# Refining a nanobody against a bacterial response regulator

## The target and its site

The target is a response regulator from Catalimonadaceae, a member of a protein family that bacteria use to turn signals into responses; the chain shown may be one domain of it. The binder is a nanobody, a single antibody domain that grips mainly through its CDR loops. Structures and outcomes alike are computed, not measured: each reported effect rests on how a structure prediction model rates the interface.

Target sequence: MQSQKITVFVVDDDDTFAATIAAFLTRKGYDVREFYTVEDCMAQLKKETPSLIITDYNFSTDDSNTTNGFQFYSSIKDEYSDIPFIVFSGQDDGGLVLKMVREGIRHYIIKDKNMFSELEASLSEVFEH

Starting binder sequence: DVQLVESGGGLVQPGGSLRLSCAASGRSLSEYTMGWFRQAPGKEREFVVAISVGGRTHDAVSLEGRFTISRDNAKNTVYLQINSLRPEDTAVYYCASSLLLSLSLRHYQSAVAYWGQGTLVTVSS

Computed backbone of the complex, before any changes:
């Protein structure tokens, strides 16, 4: 186990889900920063560079959300191109996956019973190759 | 750019085993999550198993561990070992590749970058 902490940003307007992901990562030895808006995460990116960003796809109620995790990725990818990105989404969002992959997303996790095992696998692909 | 060619399909008896191969040309498979899907007559294409760039595997729970994927990046080839074959395993088997590094291919056929043409497996009743 590495004694050096790796910083991970978690961005999700659902504070219960964000806390759940952060607790999982903290138990694995990561140093986690939680953000409940894209704007707060982007402000912190100007001050420090994480080793990984994890974002939810949806940032409000489904009916009114005009900002999503892909738009967030797109807004920062040119300046922060070396930071790996993991997107969490509900199963119904799968139709957008091809578009995200074409734009550079490599890690996409469905929020289902397998999501923590998939997150663990994605962490291994990001940090252990 | 990438062409995937499956081989090894054929007629097999129930309880038997079969090994499918998927050879790639054009690009190295080392950068891709690789998977196998299948399509039985009259059914939609379904996920069978995937292997990540790092060699981690994920299979469909309903297949009870009878399907094992492996990769040989030096030969630019992916394999599917099918054991304890049943008549319901009769299908066209497709090799697939994705730039997703996660193992979530089971829900994301649209995220497949390249498909093979398929190889037919028939399990006689």
């Amino acid at each position: 186990m590495q004694s050096q902490k790796i910083t991970v940003f978690v961005v999700d307007d659902d504070d219960t889900f964000a806390a759940t992901i952060a607790a999982f990562l903290t138990r694995k030895g990561y140093d986690v920063r939680e953000f409940y808006t894209v704007e707060d995460c982007m402000a912190q990116l100007k001050k420090e560079t994480p080793s990984l960003i994890i974002t939810d796809y949806n940032f409000s109620t489904d009916d009114s959300n005009t900002t999503n995790g892909f738009q967030f990725y797109s807004s920062i990818k040119d300046e922060y191109s070396d930071i790996p990105f993991i997107v969490f989404s509900g199963q119904d969002d799968g139709g957008l996956v091809l578009k995200m992959v074409r734009e550079g997303i490599r890690h996409y996790i469905i929020k289902d019973k397998n999501m923590f095992s998939e997150l663990e696998a994605s962490l291994s692909e990001v940090f252990e190759h | 750019d990438v062409q995937l060619v499956e081989s090894g399909g054929g007629l097999v008896q129930p309880g038997g085993s079969l090994r499918l191969s998927c050879a790639a040309s054009g690009r190295s498979l080392s950068e891709y999550t690789m998977g196998w899907f299948r399509q039985a007559p009259g059914k939609e294409r379904e996920f069978v198993v995937a292997i990540s760039v790092g060699g981690r595997t994920h299979d469909a729970v309903s297949l009870e561990g009878r399907f094992t994927i492996s990769r040989d990046n030096a030969k630019n080839t992916v394999y599917l070992q099918i054991n304890s074959l049943r008549p319901e395993d009769t299908a066209v088997y497709y090799c697939a590749s994705s730039l997703l590094l996660s193992l979530s291919l089971r829900h994301y056929q649209s995220a497949v970058a390249y498909w093979g043409q398929g190889t037919l497996v028939t399990v006689s009743s």

Residues are numbered sequentially along each chain, not by an antibody scheme. The target's site mixes greasy and charged surface. Val97, Leu98 and Val101 lie on one helix, and His107 to Ile110 form a strand. Acidic residues, among them Asp92, Asp112, Glu118 and Glu125, surround them. Each step below changes two binder residues in the best design so far, the incumbent.

## Step 1: Ser104Leu + Tyr108Trp

Both mutations fall in CDR3. The binder's Ser104 hydrogen-bonds to target Glu118 and to the backbone of target Tyr108, while the binder's own Tyr108 lies against target Gly94, Val97, Tyr108 and Ile110.

With Ser104Leu + Tyr108Trp, binding is predicted to come out far weaker than for the incumbent, which stays. The model settles on no reliable arrangement, so new contacts cannot be read. One likely factor is that leucine's side chain cannot form serine's hydrogen bonds.

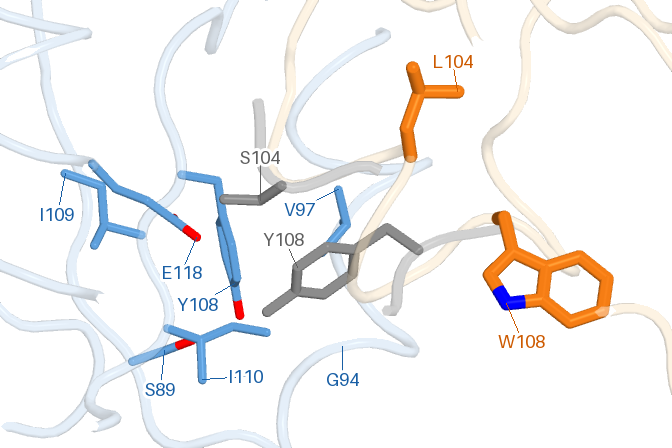
Ser104Leu + Tyr108Trp laid onto the earlier pose, with old side chains gray, new ones orange and target residues, including Val97, Tyr108 and Glu118, blue. These views use one predicted model apiece and draw its polar contacts as dashes; the text follows the consensus of the predictions, so the two can differ.

## Step 2: Val53Pro + His107Arg

Val53, in CDR2, only grazes target Glu125. The binder's His107, in CDR3, rests on target Ile110.

The Val53Pro + His107Arg variant's engagement with the target likely intensifies, by a plain margin, and it becomes the incumbent. Arg107 forms a salt bridge with target Asp112, Pro53 makes only slight contact with Glu125 and His129, and the backbone of binder Glu31 gains a hydrogen bond to target Arg106. Opposite charges at 107 and Asp112 probably help, though the pair was not separated.

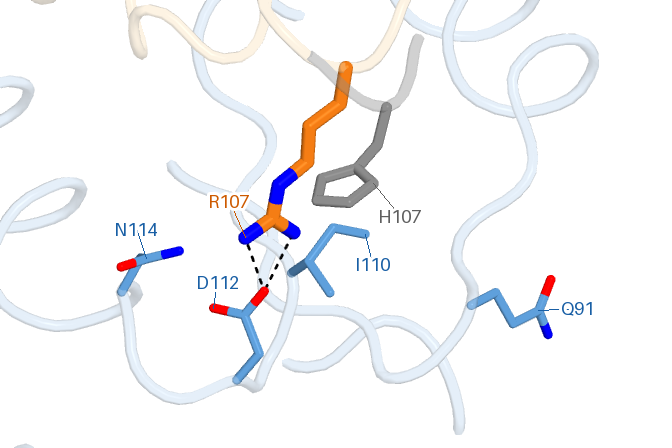
His107Arg beside target Ile110, Asp112 and Asn114.

## Step 3: Leu103Gln + Tyr108His

Leu103 lightly touches target Ala121, and the binder's Tyr108 packs against target Val97 and Ile110.

Leu103Gln + Tyr108His is likely, relative to the incumbent, strongly detrimental to binding the target, and it is set aside. Again the model offers no dependable pose. Both new side chains are more polar than the old ones, which may suit these mostly nonpolar neighbors poorly.

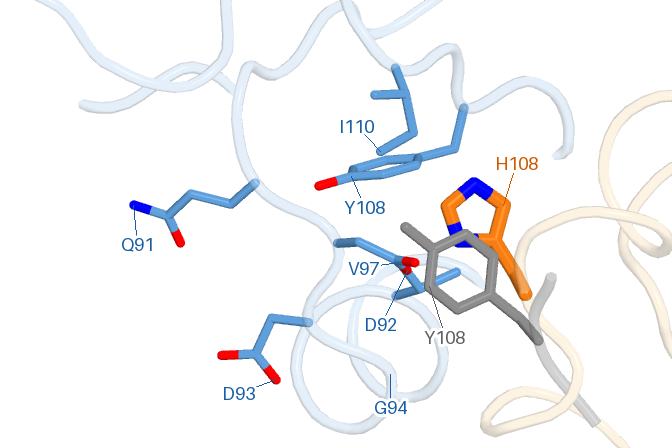
Tyr108His near target Val97, Tyr108 and Ile110.

## Step 4: Leu101Phe + Arg107Lys

Leu101 shares a backbone-to-backbone hydrogen bond with target Arg106 and packs on Arg106 and His107. Arg107 holds its salt bridge with Asp112.

The target is predicted to associate less readily with the Leu101Phe + Arg107Lys variant than with the incumbent, which is kept. Phe101 retains Leu101's contacts and adds Glu125; Lys107 keeps the salt bridge and packs on Ile110. The losses lie elsewhere: the backbones of Glu31 and Leu99 no longer hydrogen-bond to Arg106, which may explain the decline.

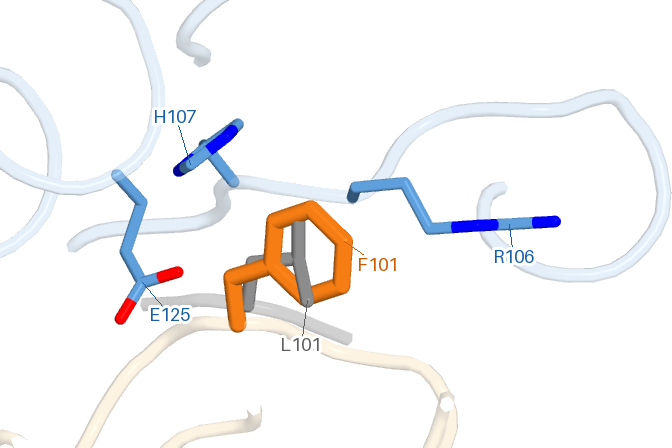
Leu101Phe beside target Arg106, His107 and Glu125.

## Step 5: Ser104Leu + Arg107Tyr

In the incumbent, Ser104 now does little more than brush Glu118, while Arg107 pairs with Asp112.

The Ser104Leu + Arg107Tyr variant is predicted to bind the target far less tightly than the incumbent, which remains in place. No trustworthy pose emerges. Tyrosine carries no positive charge to pair with Asp112, a likely contributor, but the effects of the two mutations cannot be divided.

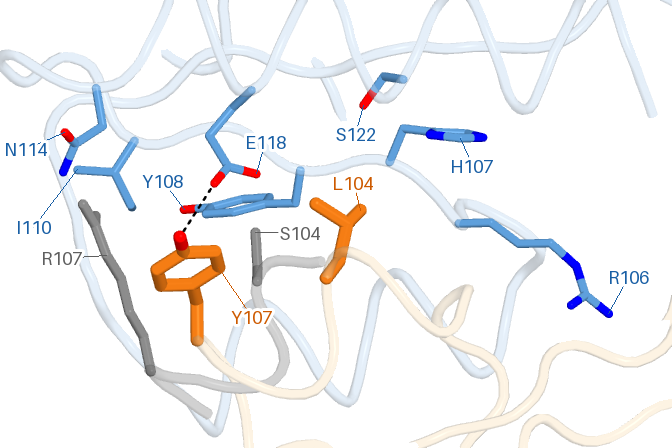
Ser104Leu + Arg107Tyr among target residues including His107, Asn114 and Glu118.

## Step 6: Leu99Ser + Tyr108Phe

Leu99 packs on target Val101 and Arg106, and its backbone hydrogen-bonds to Arg106. The binder's Tyr108 leans on Val97 and Ile110.

The affinity conferred by Leu99Ser + Tyr108Phe is predicted to trail that of the incumbent, which is retained. Ser99 keeps the Arg106 contacts but loses Val101, and Phe108 finds no lasting contact. Arg107 swaps Asp112 for Asp92, and Ser110 loses its hydrogen bond to the backbone of Gly94. Serine's small, polar side chain probably covers Val101 less well.

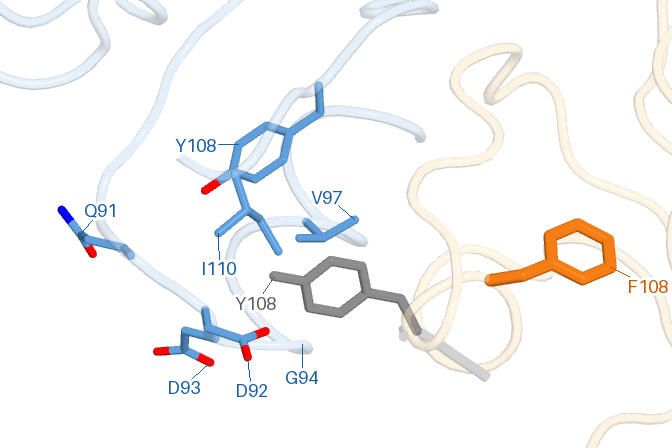
Tyr108Phe near target Asp92, Val97 and Ile110.

## Step 7: Gly54Lys + Ala113Gln

Gly54, in CDR2, scarcely meets target Glu125 and His129. Ala113, in CDR3, has no stable target contact.

With Gly54Lys + Ala113Gln, binding is predicted to come out stronger than for the incumbent, by a plain margin, and the variant takes its place. Lys54's side chain hydrogen-bonds to the backbone of Glu125 and Glu128 and packs on Glu125 and His129, while Gln113 packs on Val101. Both positions gain side chains long enough to make new contacts, a likely reason for the improvement.

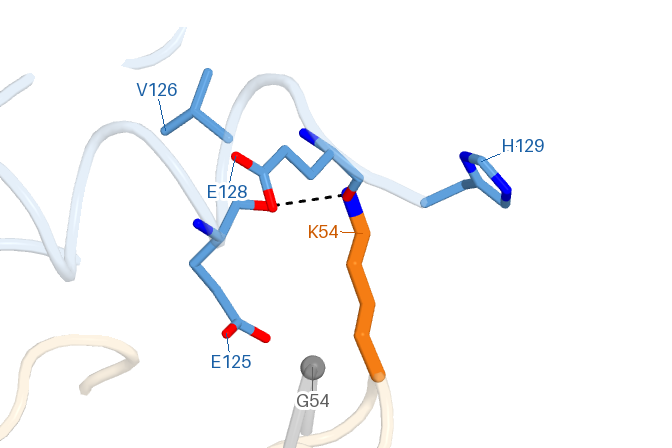
Gly54Lys beside target Glu125, Glu128 and His129.

## Step 8: Ala111Phe + Val112Ile

Both residues sit late in CDR3. Ala111 lightly touches Val97 and Leu98, and Val112 grazes Leu98.

The Ala111Phe + Val112Ile variant's engagement with the target likely intensifies by a large margin, and it becomes the incumbent. Phe111 packs on Asp92, Gly94, Val97 and target Tyr108, whereas Ile112 still only grazes Leu98. The broad aromatic side chain probably covers more of the surface; the contacts point to Phe111, but no variant isolates it.

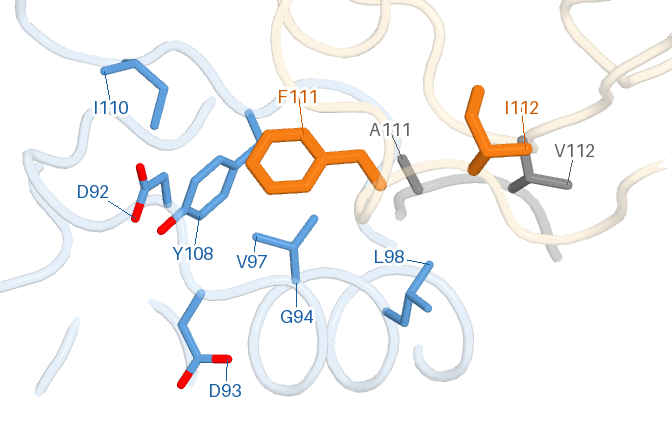
Ala111Phe + Val112Ile near target Gly94, Val97, Leu98 and Tyr108.

## Step 9: Arg107His + Phe111Ala

Arg107 now forms salt bridges with both Asp112 and Glu118 and packs on Asn114. Phe111 covers Asp92, Gly94, Val97 and target Tyr108. The mutations restore the starting residue at each position.

Arg107His + Phe111Ala is likely, relative to the incumbent, strongly detrimental to binding the target, so it is not carried forward. His107 packs only on Ile110 and Ala111 only on Val97. The joint loss of charge pairing and aromatic coverage is a reasonable explanation.

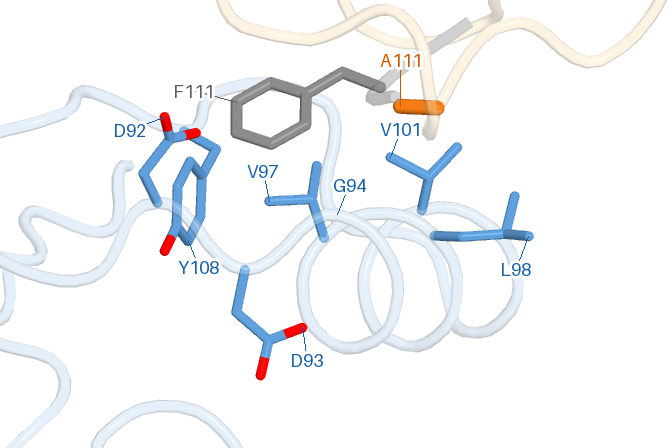
Phe111Ala near target Asp92, Gly94, Val97 and Tyr108.

## Step 10: Pro53Glu + Arg107Asn

Pro53 makes slight contact with target Arg106, while Arg107 has its two salt bridges and Asn114.

The target is predicted to associate much less readily with the Pro53Glu + Arg107Asn variant than with the incumbent, which holds. Glu53 lies close to Glu125, and Asn107 merely skims Asn114 and Glu118. Like charges at 53 and missing positive charge at 107 both probably hurt.

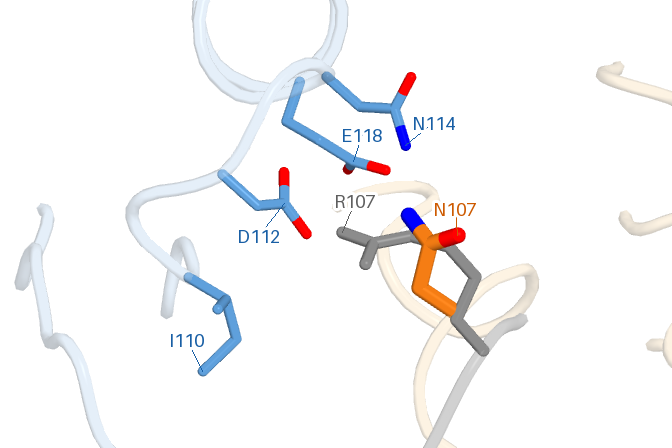
Arg107Asn beside target Asp112, Asn114 and Glu118.

## Step 11: Lys54Gly + Leu103Ile

Lys54's side chain hydrogen-bonds to the backbone of Glu125 and Glu128. Leu103 packs on Glu118 and Ala121.

The Lys54Gly + Leu103Ile variant is predicted to bind the target far less tightly than the incumbent, which stays. Gly54 has no steady contact, while Ile103 keeps both of leucine's. Glycine has no side chain to replace lysine's bonds, a likely part of the loss, though isoleucine's share is unknown.

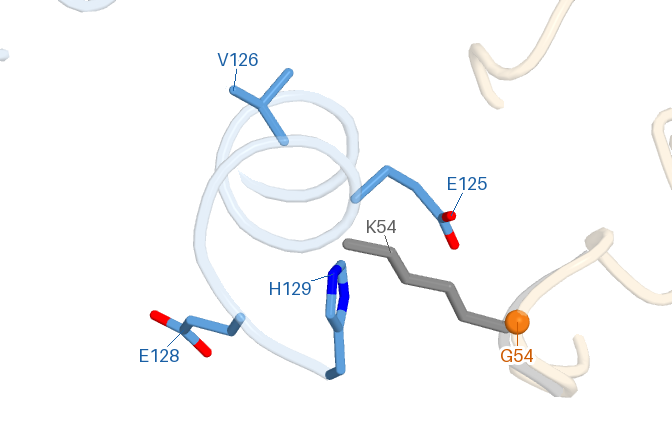
Lys54Gly beside target Glu125, Glu128 and His129.

## Step 12: Ser52Thr + Ser104Arg

Ser52, in CDR2, hydrogen-bonds to Glu125. Ser104's side chain hydrogen-bonds to the backbone of target Tyr108.

The affinity conferred by Ser52Thr + Ser104Arg is predicted to trail that of the incumbent by a wide margin, and the incumbent is kept. Thr52 preserves its bond and adds packing on Glu125; Arg104 forms a salt bridge with Glu118. Yet Ser102 loses His107 and the Tyr108 backbone, and Leu103 loses Glu118. The much larger arginine may disturb its neighbors.

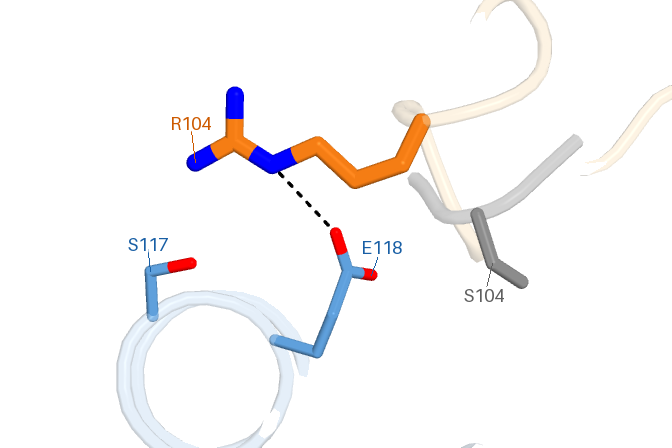
Ser104Arg beside target Ser117 and Glu118, with the old binder laid onto the new pose.

## Step 13: Leu100Val + Gln113Leu

Leu100 packs on Val101, Arg106 and His107, and Gln113 on Val101.

With Leu100Val + Gln113Leu, binding is predicted to come out far weaker than for the incumbent, which remains. Val100 touches only Val101, and Leu113 shifts to Leu98. Valine's shorter side chain probably covers less surface, but the two effects are not separated.

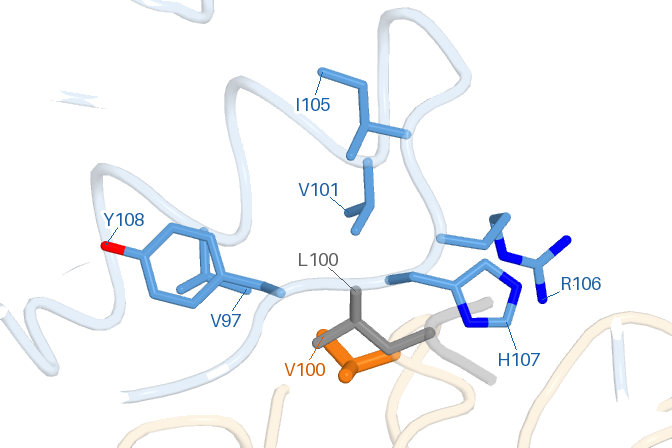
Leu100Val near target Val101, Arg106 and His107.

## Step 14: Leu101Tyr + Ser102Arg

Leu101 pairs with Arg106 through the backbone and packs on Arg106 and His107. Ser102 packs on His107, and its side chain hydrogen-bonds to the backbone of target Tyr108.

The Leu101Tyr + Ser102Arg variant's engagement with the target likely fades sharply, and it is dropped. Tyr101 keeps the old contacts and adds Glu125; Arg102 moves to a salt bridge with Glu118 and packs on Ala121. Meanwhile, the backbones of Glu31 and Leu99 lose their bonds to Arg106. The new charge pair apparently does not repay these losses.

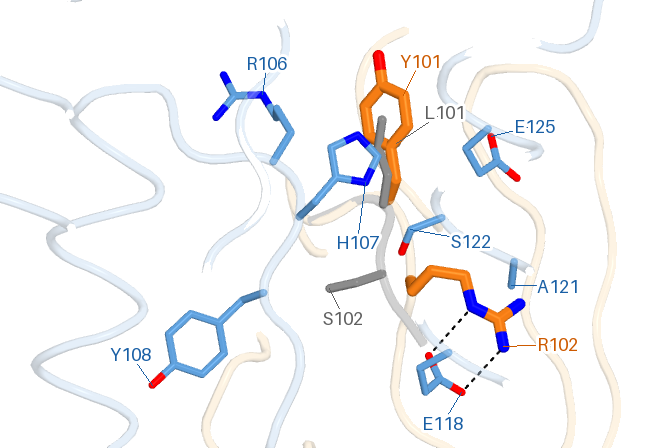
Leu101Tyr + Ser102Arg near target Arg106, His107, Glu118 and Glu125.

## Step 15: Leu99Ile + Ser110Tyr

Leu99 packs on Val101, with a backbone hydrogen bond to Arg106. Ser110 lightly touches Asp92, Gly94 and Leu98.

Leu99Ile + Ser110Tyr is likely, relative to the incumbent, strongly detrimental to binding the target, and the incumbent stands. Ile99 keeps its contacts and adds packing on Arg106, while Tyr110 packs on Asp92 and Gly94. However, Ser102 loses both its contacts and Leu100 loses His107. Tyrosine's added bulk may be responsible, though this is uncertain.

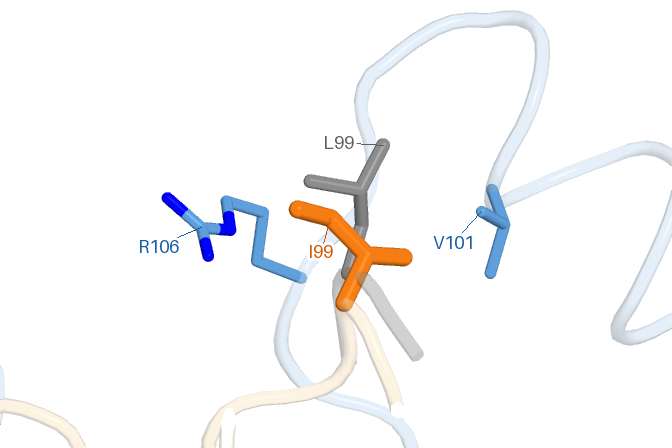
Leu99Ile beside target Val101 and Arg106.

## Step 16: Leu101Lys + Arg107Asn

Leu101 has its backbone pairing and packing at Arg106 and His107; Arg107 has its salt bridges with Asp112 and Glu118.

The target is predicted to associate less readily with the Leu101Lys + Arg107Asn variant than with the incumbent, which is retained. Lys101 preserves every contact of leucine, but Asn107 only skims Asn114. Loss of the charge at 107 is the likelier cause, though lysine's effect remains unresolved.

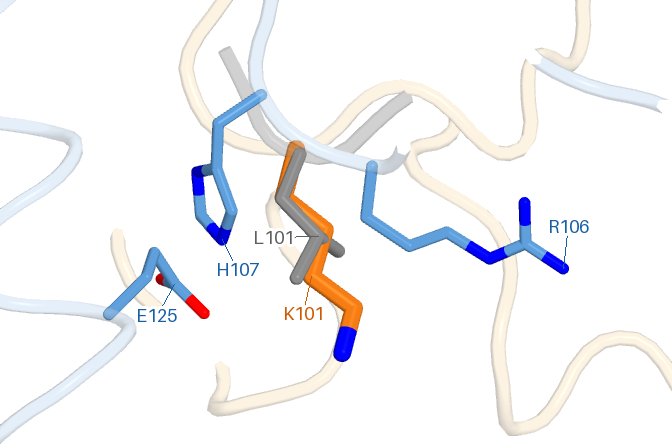
Leu101Lys beside target Arg106, His107 and Glu125.

## Step 17: Glu31Thr + Leu100Ile

Glu31, in CDR1, hydrogen-bonds to Arg106 through its backbone. Leu100 packs on Val101, Arg106 and His107.

The Glu31Thr + Leu100Ile variant is predicted to bind the target far less tightly than the incumbent, which stays. Thr31 keeps the backbone bond, and Ile100 trades His107 for Val97. Arg107 also loses its salt bridge with Asp112, and Phe111 loses Asp92. Isoleucine's different shape may unsettle the loop, but the contacts do not settle the cause.

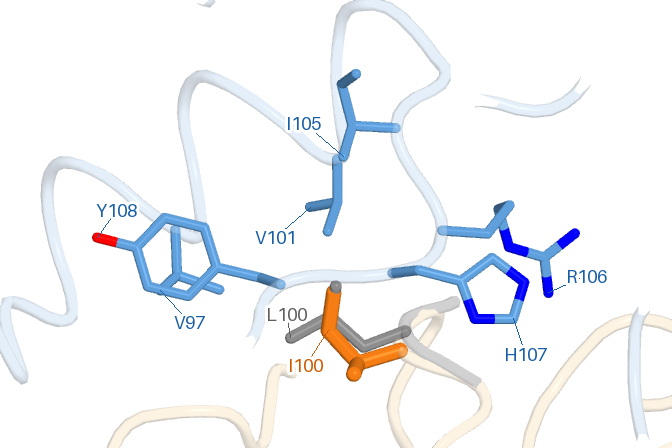
Leu100Ile near target Val97, Val101, Arg106 and His107.

## Step 18: Pro53Phe + Gln113Thr

Pro53 slightly touches Arg106, and Gln113 packs on Val101.

The affinity conferred by Pro53Phe + Gln113Thr is predicted to trail that of the incumbent by a wide margin, so the incumbent is unchanged. Phe53 finds no lasting contact, and Thr113 only grazes Leu98. Threonine's shorter side chain probably fails to replace glutamine's packing on Val101, though phenylalanine may contribute too.

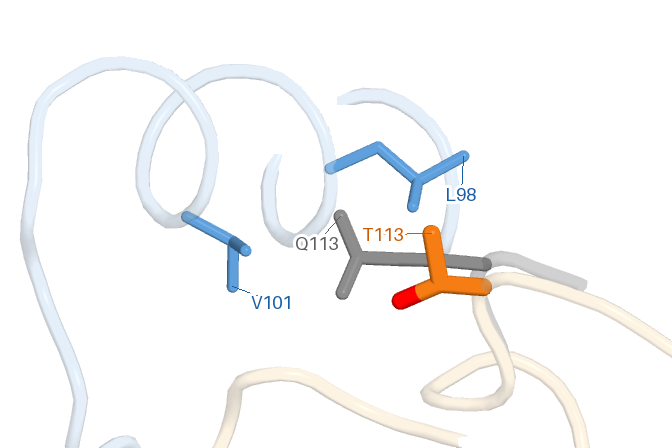
Gln113Thr beside target Leu98 and Val101.

## The best design

The overall best is the variant from step 8, predicted to bind far better than the start. It carries Val53Pro, Gly54Lys, His107Arg, Ala111Phe, Val112Ile and Ala113Gln.

Final binder sequence: DVQLVESGGGLVQPGGSLRLSCAASGRSLSEYTMGWFRQAPGKEREFVVAISPKGRTHDAVSLEGRFTISRDNAKNTVYLQINSLRPEDTAVYYCASSLLLSLSLRRYQSFIQYWGQGTLVTVSS

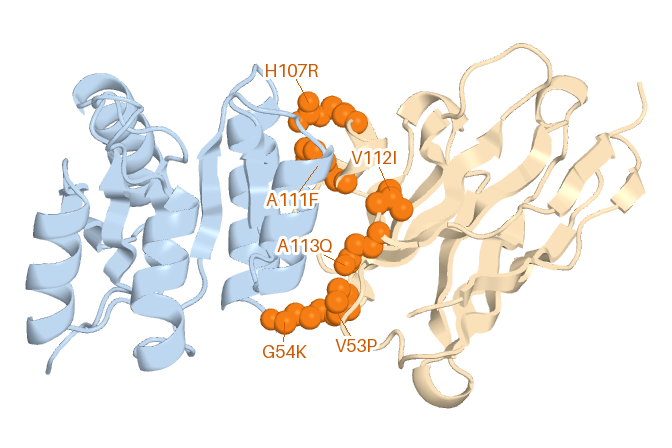
The whole final complex, with the target pale blue, the binder pale orange and the side chains that differ from the start shown as orange spheres.

## What this target wants from a binder

The predictions favor a CDR3 that combines greasy packing with well-placed charge and hydrogen bonds. At 111, a large aromatic residue appears to suit Gly94, Val97 and target Tyr108. At 107, arginine is favored near Asp112 and Glu118; lysine keeps a salt bridge yet fares worse in its pairing, and uncharged replacements fare worse still or no better.

Leucine is favored at 99, 100, 101 and 103, where even greasy substitutes lose ground. Position 101 keeps its backbone pairing with Arg106 in every variant, so that bond alone is not enough. Tyrosine is favored at binder position 108, and small serines at 102, 104 and 110.

In CDR2, lysine at 54 reaches the backbone of Glu125 and Glu128, and proline is favored at 53, where a negative charge would face Glu125. Glutamine at 113 suits Val101 better than leucine or threonine does. The predictions advise against bulk or new charge at the serines, even when it earns a salt bridge. Because mutations came in pairs, these single-position preferences remain provisional.